The starting design is a 124-residue nanobody (VHH) set against an (S)-ureidoglycine aminohydrolase cupin domain-containing protein from Actinomycetota. None of the binders here has been made or assayed, so every structure and every effect on binding is a prediction.

Target sequence: MSHPPVVASTWQSLFDRLEDWGLKPGADSGTPMTRGCVLKTWQNVETGLWECTPGGWTVEDRPDEESVIILAGRARVTDADGTVNVISEGSTVVFPRGWYGRWDVEETIVKYYVSIR

Starting nanobody: QVQLQESGGGLEQAGDSLRLSCAASGLTFNIELAGWFRQAPGKEREFVAYIDLKKDKIYYTNSVKGRFTISRDNAKNTVYLQMNSLKPEDTAVYYCARGEKPSIFVNRRGKYYWGQGTQVTVSS

The two are predicted to dock like this:
């Protein structure tokens, strides 16, 4: 018994599958509401699509490694030392475990992610 | 099986006070968020106040800071919103919400539960 690959011909085809995942935890500006679609889960690894509307939150001691490509939108990611990275369509980001920082979403973000706990 | 019931909405004058209540039944032990959102006609739903139960930290949207106070009574599974110094801009349907703790993955949340809403109308 084998598990077939999960296939979407375009990432946009997954938009009908996004489920309401609620307010981003820790939101302190705007009302960043999330939607998401899990493509696959292996024990401590998850991959999927995530959408977040404008707003901001603090990240404290990130519990996972996360590899991301931004498919749409724009956000500012601020490191603990105050360094700001603007991310938008095409940006590739790796958030390390233990990271402290902040997100500020300016235009609704869509990301493809792989999260490793 | 989780049910949320808001009460306490009504018509008030600017400057008045109002207290909303949200009683919950069927809650699991995995609730990480309890709070209040509101939606005015033609606008998006916005958070008003919530408690991050994991961190025991309270958040208020800027427009209500110093005027609104969120509190809870765990024995009654009830969350309250005390709304003082009401303004016409506070007119909205107010929804209480509970968010389940996600499993182990940061992006995937557990279920989000909403009440049916209670109307608050503030006349000038």

Numbering runs sequentially along each chain and follows no antibody scheme. The nanobody sits on two patches. Its framework residues Phe37 and Phe47, with Tyr50 and Tyr59 of CDR2, lie along the target stretch from Leu23 to Thr31, which is mostly loop. CDR3 reaches across the target's strands, where binder Phe105, Asn107 and Arg108 meet a mix of aromatic, aliphatic and charged side chains. Each round modifies the incumbent, the best design so far, and is judged against it.

## Round 1: N107K and Y112L

With N107K and Y112L, both in CDR3, affinity probably sinks far below the incumbent's. Binder Asn107 packs against target Trp50 and Tyr113 and hydrogen bonds to target Glu66 and Lys111, while binder Tyr112 rests on target Gly22. The variant has no reliable docked structure, so its contacts are unknown. An amide can both donate and accept hydrogen bonds, which a lysine side chain cannot, but the two swaps cannot be separated here.

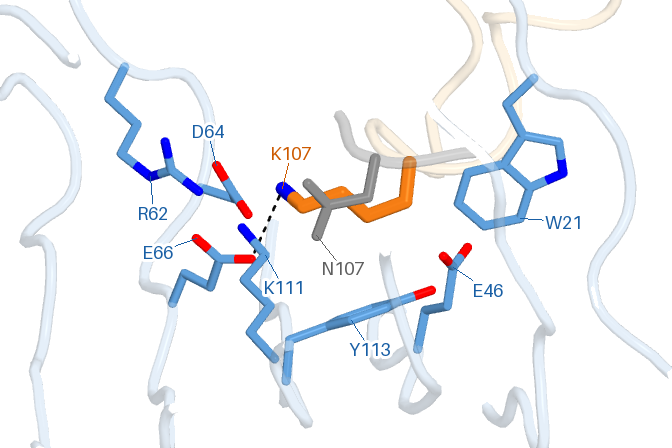
N107K near target Glu66, Lys111 and Tyr113, with the old side chain gray, the new one orange and target residues blue. Here and below, any dashes link polar atoms that lie close in one sampled model; a bond that most other predictions lack is treated as absent in the text.

## Round 2: R108I

For the R108I variant, the computed result is a large loss of binding relative to the incumbent. Binder Arg108 packs against target Trp21 and Val38 and forms a salt bridge with target Glu46. With isoleucine, no trustworthy binding mode emerges. The short, branched side chain has neither arginine's reach nor its charge, and either could matter.

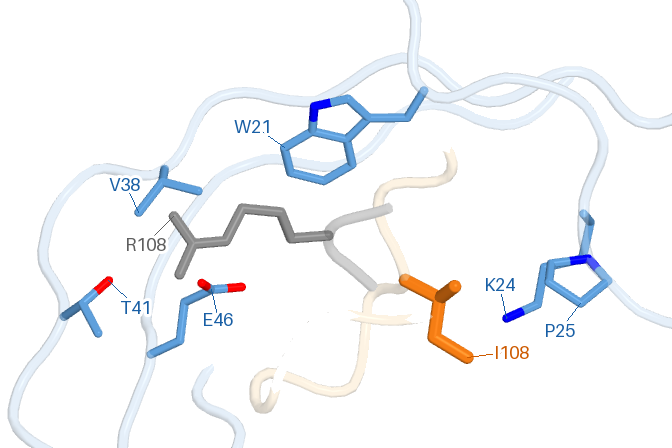
R108I overlaid on the earlier design's pose, beside target Trp21, Val38 and Glu46.

## Round 3: Y50F and Y59V

After Y50F and Y59V in CDR2, predicted binding is sharply reduced. Binder Tyr50 lies against target Leu23 and hydrogen bonds to the backbone of target Ala27, and binder Tyr59 covers target Gly26. The variant cannot be placed with confidence. One swap removes a hydroxyl and the other a whole ring, so either may loosen the hold on this loop.

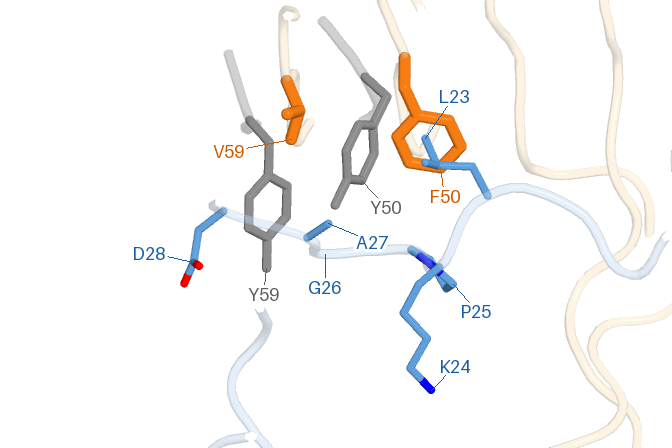
Y50F and Y59V alongside target Leu23, Gly26 and Ala27.

## Round 4: F105Y

Swapping in F105Y is expected to leave the nanobody a much weaker binder. Its Phe105 nestles against target Thr41, Asn44, Val45 and Glu46. Adding just a hydroxyl leaves the complex without a dependable model. The site may lack room or a partner for a polar tip, though there are no new contacts to confirm this.

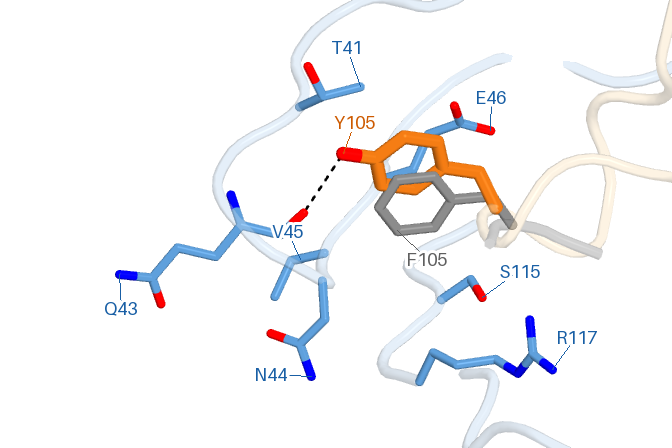
F105Y among target Thr41, Asn44, Val45 and Glu46.

## Round 5: Y59T and I104R

The variant with Y59T and I104R probably falls well below the incumbent in affinity. Binder Tyr59 had covered target Gly26, and binder Ile104 had made a backbone hydrogen bond to target Arg117. Where the variant docks is uncertain. Threonine offers less surface to the loop, and the new arginine may bring like charges together, but neither can be blamed alone.

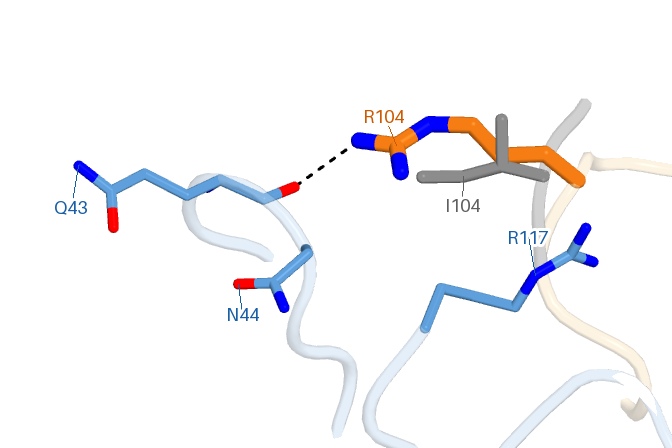
I104R near target Gln43, Asn44 and Arg117.

## Round 6: I104P and R109W

For I104P with R109W, the modelled result is a gain in binding over the incumbent. Binder Pro104 packs against target Arg117 in place of isoleucine's backbone hydrogen bond. Binder Trp109 keeps arginine's packing on target Trp21 and Pro25 and adds a backbone hydrogen bond to that Trp21, which binder Tyr112 now touches too.

Proline may stiffen CDR3, and an indole is a natural partner for tryptophan and proline rings. The credit belongs to the pair, and both swaps are carried forward.

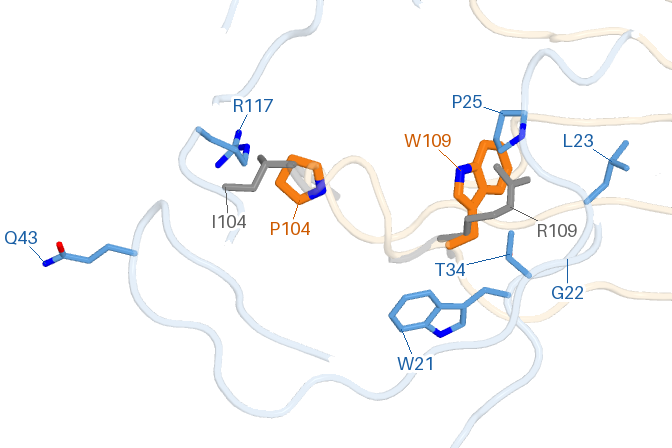
R109W and I104P with target Trp21, Pro25 and Arg117.

## Round 7: Y50H and G110E

Computed binding after Y50H and G110E is greatly reduced. In the incumbent, binder Tyr50 hydrogen bonds to the backbone of target Gly26 and Ala27. Histidine keeps only the packing on target Leu23. Binder Gly110 had grazed target Asp20 and Trp21, whereas glutamate finds no lasting partner.

Elsewhere, binder Phe37 trades target Thr31 for Met33, binder Phe47 loses its backbone bond to that threonine, and binder Trp109 stops packing on target Trp21. Histidine's shorter reach or the added acid near target Asp20 could be responsible.

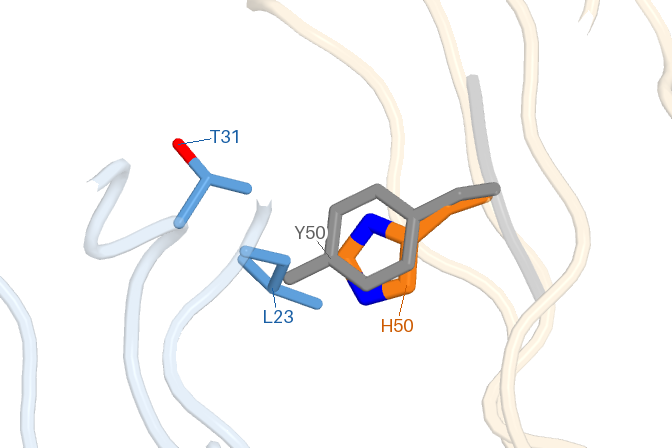
Y50H near target Leu23 and Thr31, with the earlier binder overlaid on the variant's pose.

## Round 8: P104G and F105N

Swapping in P104G and F105N is predicted to give a far weaker binder. Its Gly104 only brushes target Arg117, where proline had packed. Its Asn105 hydrogen bonds to target Glu46 and touches Ser115, giving up phenylalanine's broad contact with target Thr41, Asn44, Val45 and Arg117.

The nanobody shifts, gaining hydrogen bonds to target Leu23, Lys24 and Trp50 while both CDR2 tyrosines lose contacts with target Gly26. The new polar bonds apparently do not make up for the lost packing and a more flexible loop.

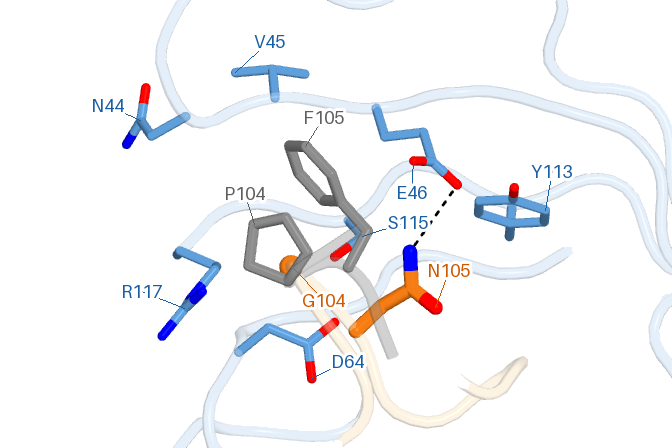
P104G and F105N near target Glu46, Ser115 and Arg117.

## Round 9: D52L

The D52L variant's affinity probably rises above the incumbent's. Binder Asp52, in CDR2, has no consistent contact with the target, whereas leucine packs against target Pro25. A proline ring offers a nonpolar surface, so replacing an unengaged charge with a hydrophobic side chain plausibly extends the interface. Leu52 joins the incumbent.

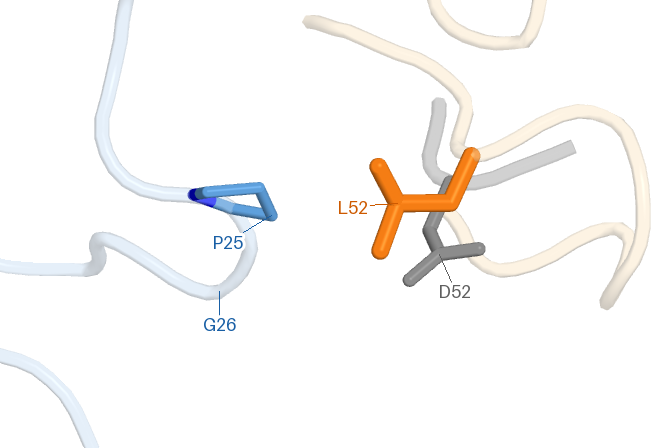
D52L beside target Pro25 and Gly26.

## Round 10: Y50F

For Y50F alone, the prediction is a large loss of binding against the incumbent. Binder Phe50 cannot make tyrosine's hydrogen bonds to the backbone of target Gly26 and Ala27, and it packs on target Pro25 and Gly26 instead of Leu23. Binder Leu52 loses target Pro25, and binder Phe47 stops packing on target Gly30 and Thr31, although binder Asn107 picks up target Trp21.

The hydroxyl appears to hold the ring and its neighbors in register with the loop. That fits rounds 3 and 7, which also remove it.

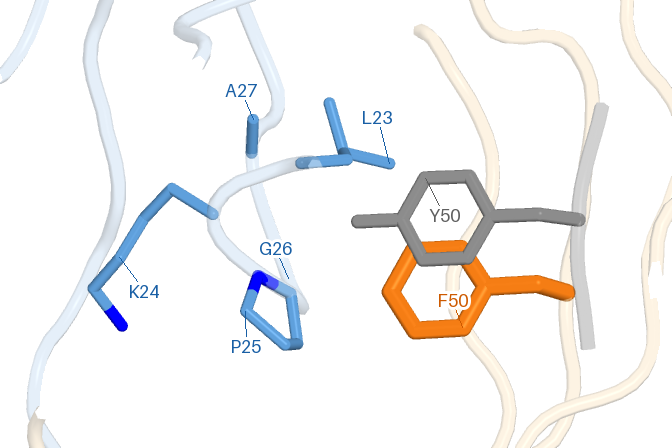
Y50F along the target stretch from Leu23 to Ala27.

## Round 11: F105E

After F105E, modelled binding is heavily reduced. Of the phenylalanine's partners, binder Glu105 keeps only target Glu46, which puts two negative charges close together. Binder Phe47 and Leu52 also come away from target Leu23 and Pro25, and binder Trp109 loses its backbone bond to target Trp21. Repulsion likely contributes, but neutral replacements have fared badly too, suggesting that the site wants a plain nonpolar ring.

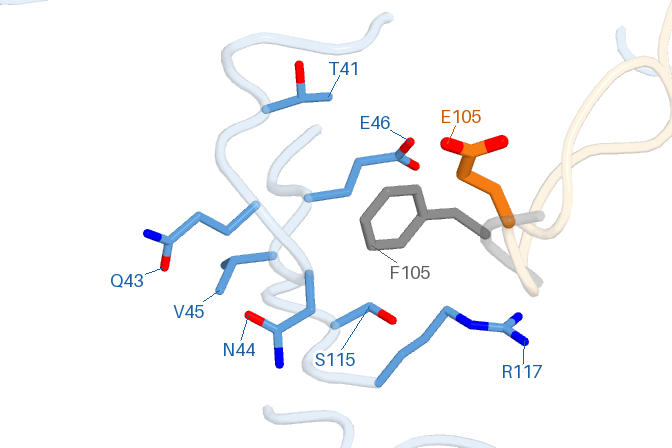
F105E among target Thr41, Val45, Glu46 and Arg117.

## Round 12: K55R

Swapping in K55R is expected to leave the nanobody about as good a binder as before. Neither lysine nor arginine at this CDR2 position holds a contact with the target, and the charge is unchanged. Binder Tyr50 gains some packing on target Gly26, to no evident benefit. The incumbent keeps Lys55.

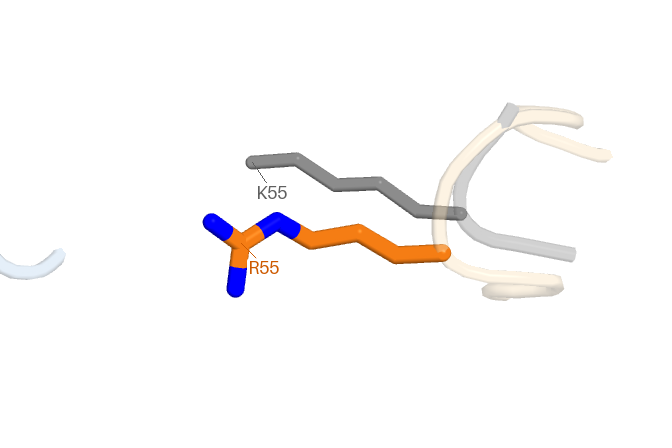
K55R, with no target residue close enough to draw.

## Round 13: G99Q

The G99Q variant's affinity probably drops far below the incumbent's. Binder Gly99, at the base of CDR3, makes no regular target contact. Glutamine adds a hydrogen bond to the backbone of target Trp21, and binder Asn107 gains packing on the same residue. However, binder Phe47 loses its packing on target Gly30 and its backbone bond to Thr31, and binder Val106 leaves target Asp64. The added bulk may disturb how the nanobody seats on both patches.

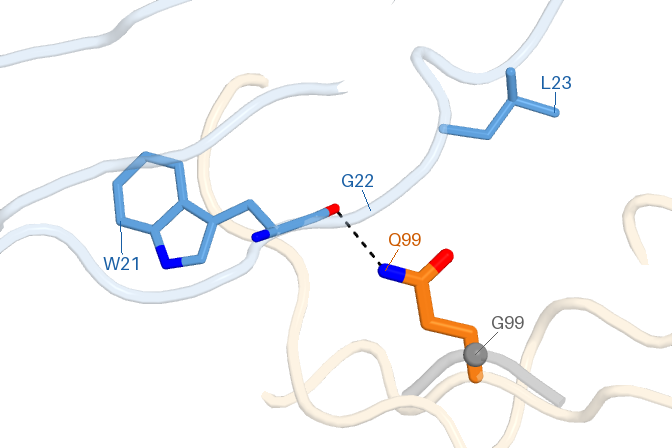
G99Q next to target Trp21, Gly22 and Leu23.

## Round 14: N107H

For N107H, the computed result is a steep loss of binding relative to the incumbent. Histidine still touches target Tyr113 but gives up target Trp50 and both hydrogen bonds, to target Glu66 and Lys111. Binder Leu52, Val106 and Arg108 each shed a contact, while binder Trp109 gains a bond to the backbone of target Leu23. Asparagine's compact amide seems suited to bridging the acid and the amine in a way that the bulkier histidine, and perhaps round 1's lysine, is not.

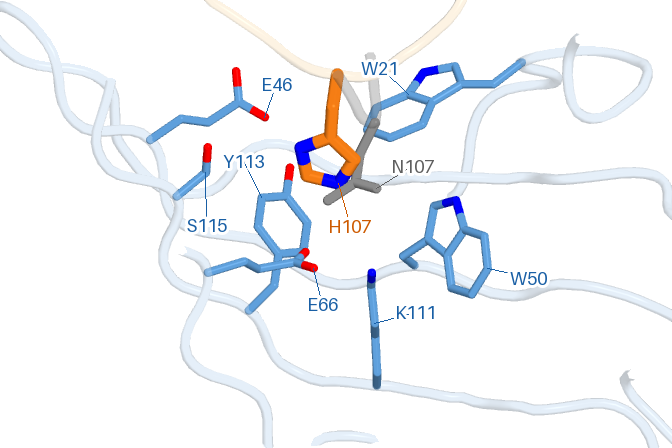
N107H among target Trp50, Glu66, Lys111 and Tyr113.

## Round 15: W109P

Predicted binding after W109P is markedly reduced. Binder Pro109 still packs against target Trp21 and Pro25, but the backbone hydrogen bond to that Trp21 is gone. This modest change in contacts does not fully explain so large a drop. Proline is much smaller than tryptophan or the original arginine, and it may force an unfavorable bend in CDR3.

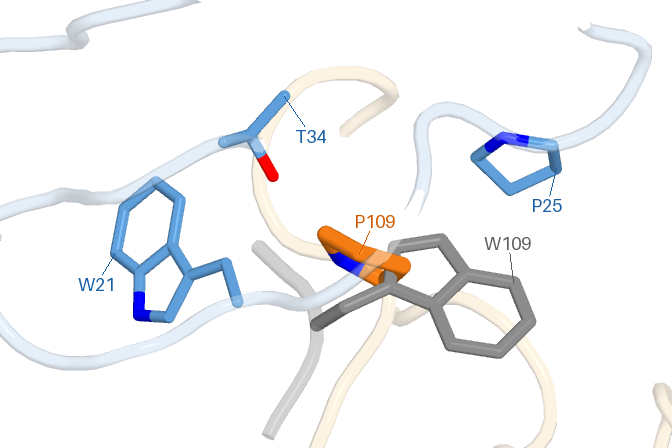
W109P beside target Trp21 and Pro25.

## Round 16: Y112L

Swapping in Y112L alone is predicted to make the nanobody a stronger binder. Its Tyr112 had packed on target Gly22 and Leu23 and hydrogen bonded to the latter's backbone, whereas leucine only skims these residues and target Met33. The new contacts form next door. Binder Gly110 and Lys111 make backbone-to-backbone hydrogen bonds with target Gly22 and Asp20, respectively, and the lysine also packs on that aspartate.

The smaller side chain seems to let CDR3 settle against the target strand, even though binder Trp109 lets go of target Trp21 and binder Phe47 of target Leu23. Leu112 is carried forward. Round 1's loss now points toward N107K, though that round used a different background.

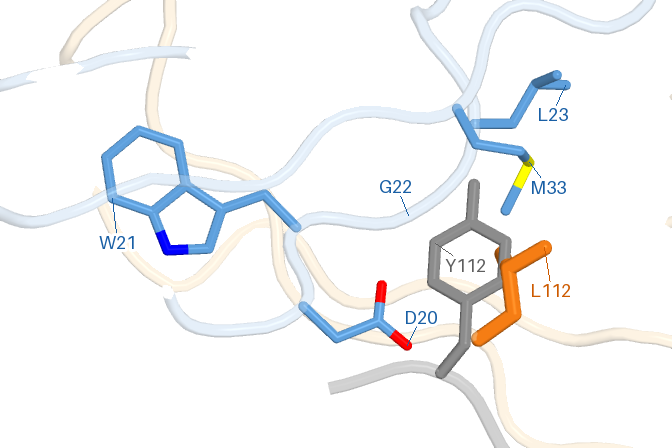
Y112L near target Asp20, Gly22, Leu23 and Met33.

## Round 17: R108W

The R108W variant's affinity probably sinks below the incumbent's. Binder Trp108 preserves the packing on target Trp21 and Val38 but cannot form the salt bridge with target Glu46. The setback is milder than isoleucine's on the starting design, which suggests that a large side chain does part of arginine's job and the charge does the rest. Arg108 stays.

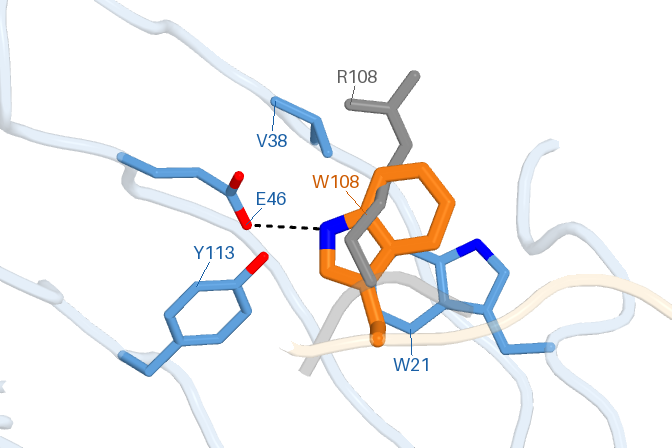
R108W among target Trp21, Val38 and Glu46.

## The resulting design

The best design overall is the round 16 variant, carrying D52L, I104P, R109W and Y112L. It is predicted to bind far better than the start, through a confidently modelled interface that also includes a salt bridge from binder Lys57 to target Glu60.

Final nanobody: QVQLQESGGGLEQAGDSLRLSCAASGLTFNIELAGWFRQAPGKEREFVAYILLKKDKIYYTNSVKGRFTISRDNAKNTVYLQMNSLKPEDTAVYYCARGEKPSPFVNRWGKLYWGQGTQVTVSS

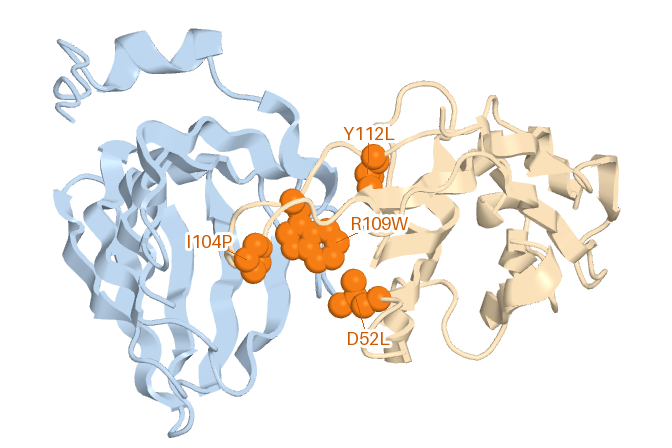
The whole final complex, with the target pale blue, the binder pale orange and side chains that differ from the start as orange spheres.

## What this target wants

In CDR3, the predictions favor phenylalanine at 105 against target Thr41 and Asn44 to Glu46, a small amide at 107 between target Glu66 and Lys111, and arginine at 108 to cover target Trp21 and Val38 while pairing with Glu46. Binder Pro104 and Trp109 are favored as a pair. Leucine is preferred to tyrosine at 112, apparently because the neighboring binder backbone can then bond to target Asp20 and Gly22.

Along the target loop, they favor binder Tyr50 with its hydroxyl intact and a hydrophobic residue at 52 against target Pro25. Binder Phe37, Phe47, Tyr59 and Val106 also support the modelled interface, though none is varied alone.

The predictions argue against polar or acidic groups at binder position 105, larger side chains at 107, loss of the charge at 108, proline at 109 and glutamine in place of Gly99. An extra hydrogen bond is not favored when it comes at the cost of established contacts elsewhere.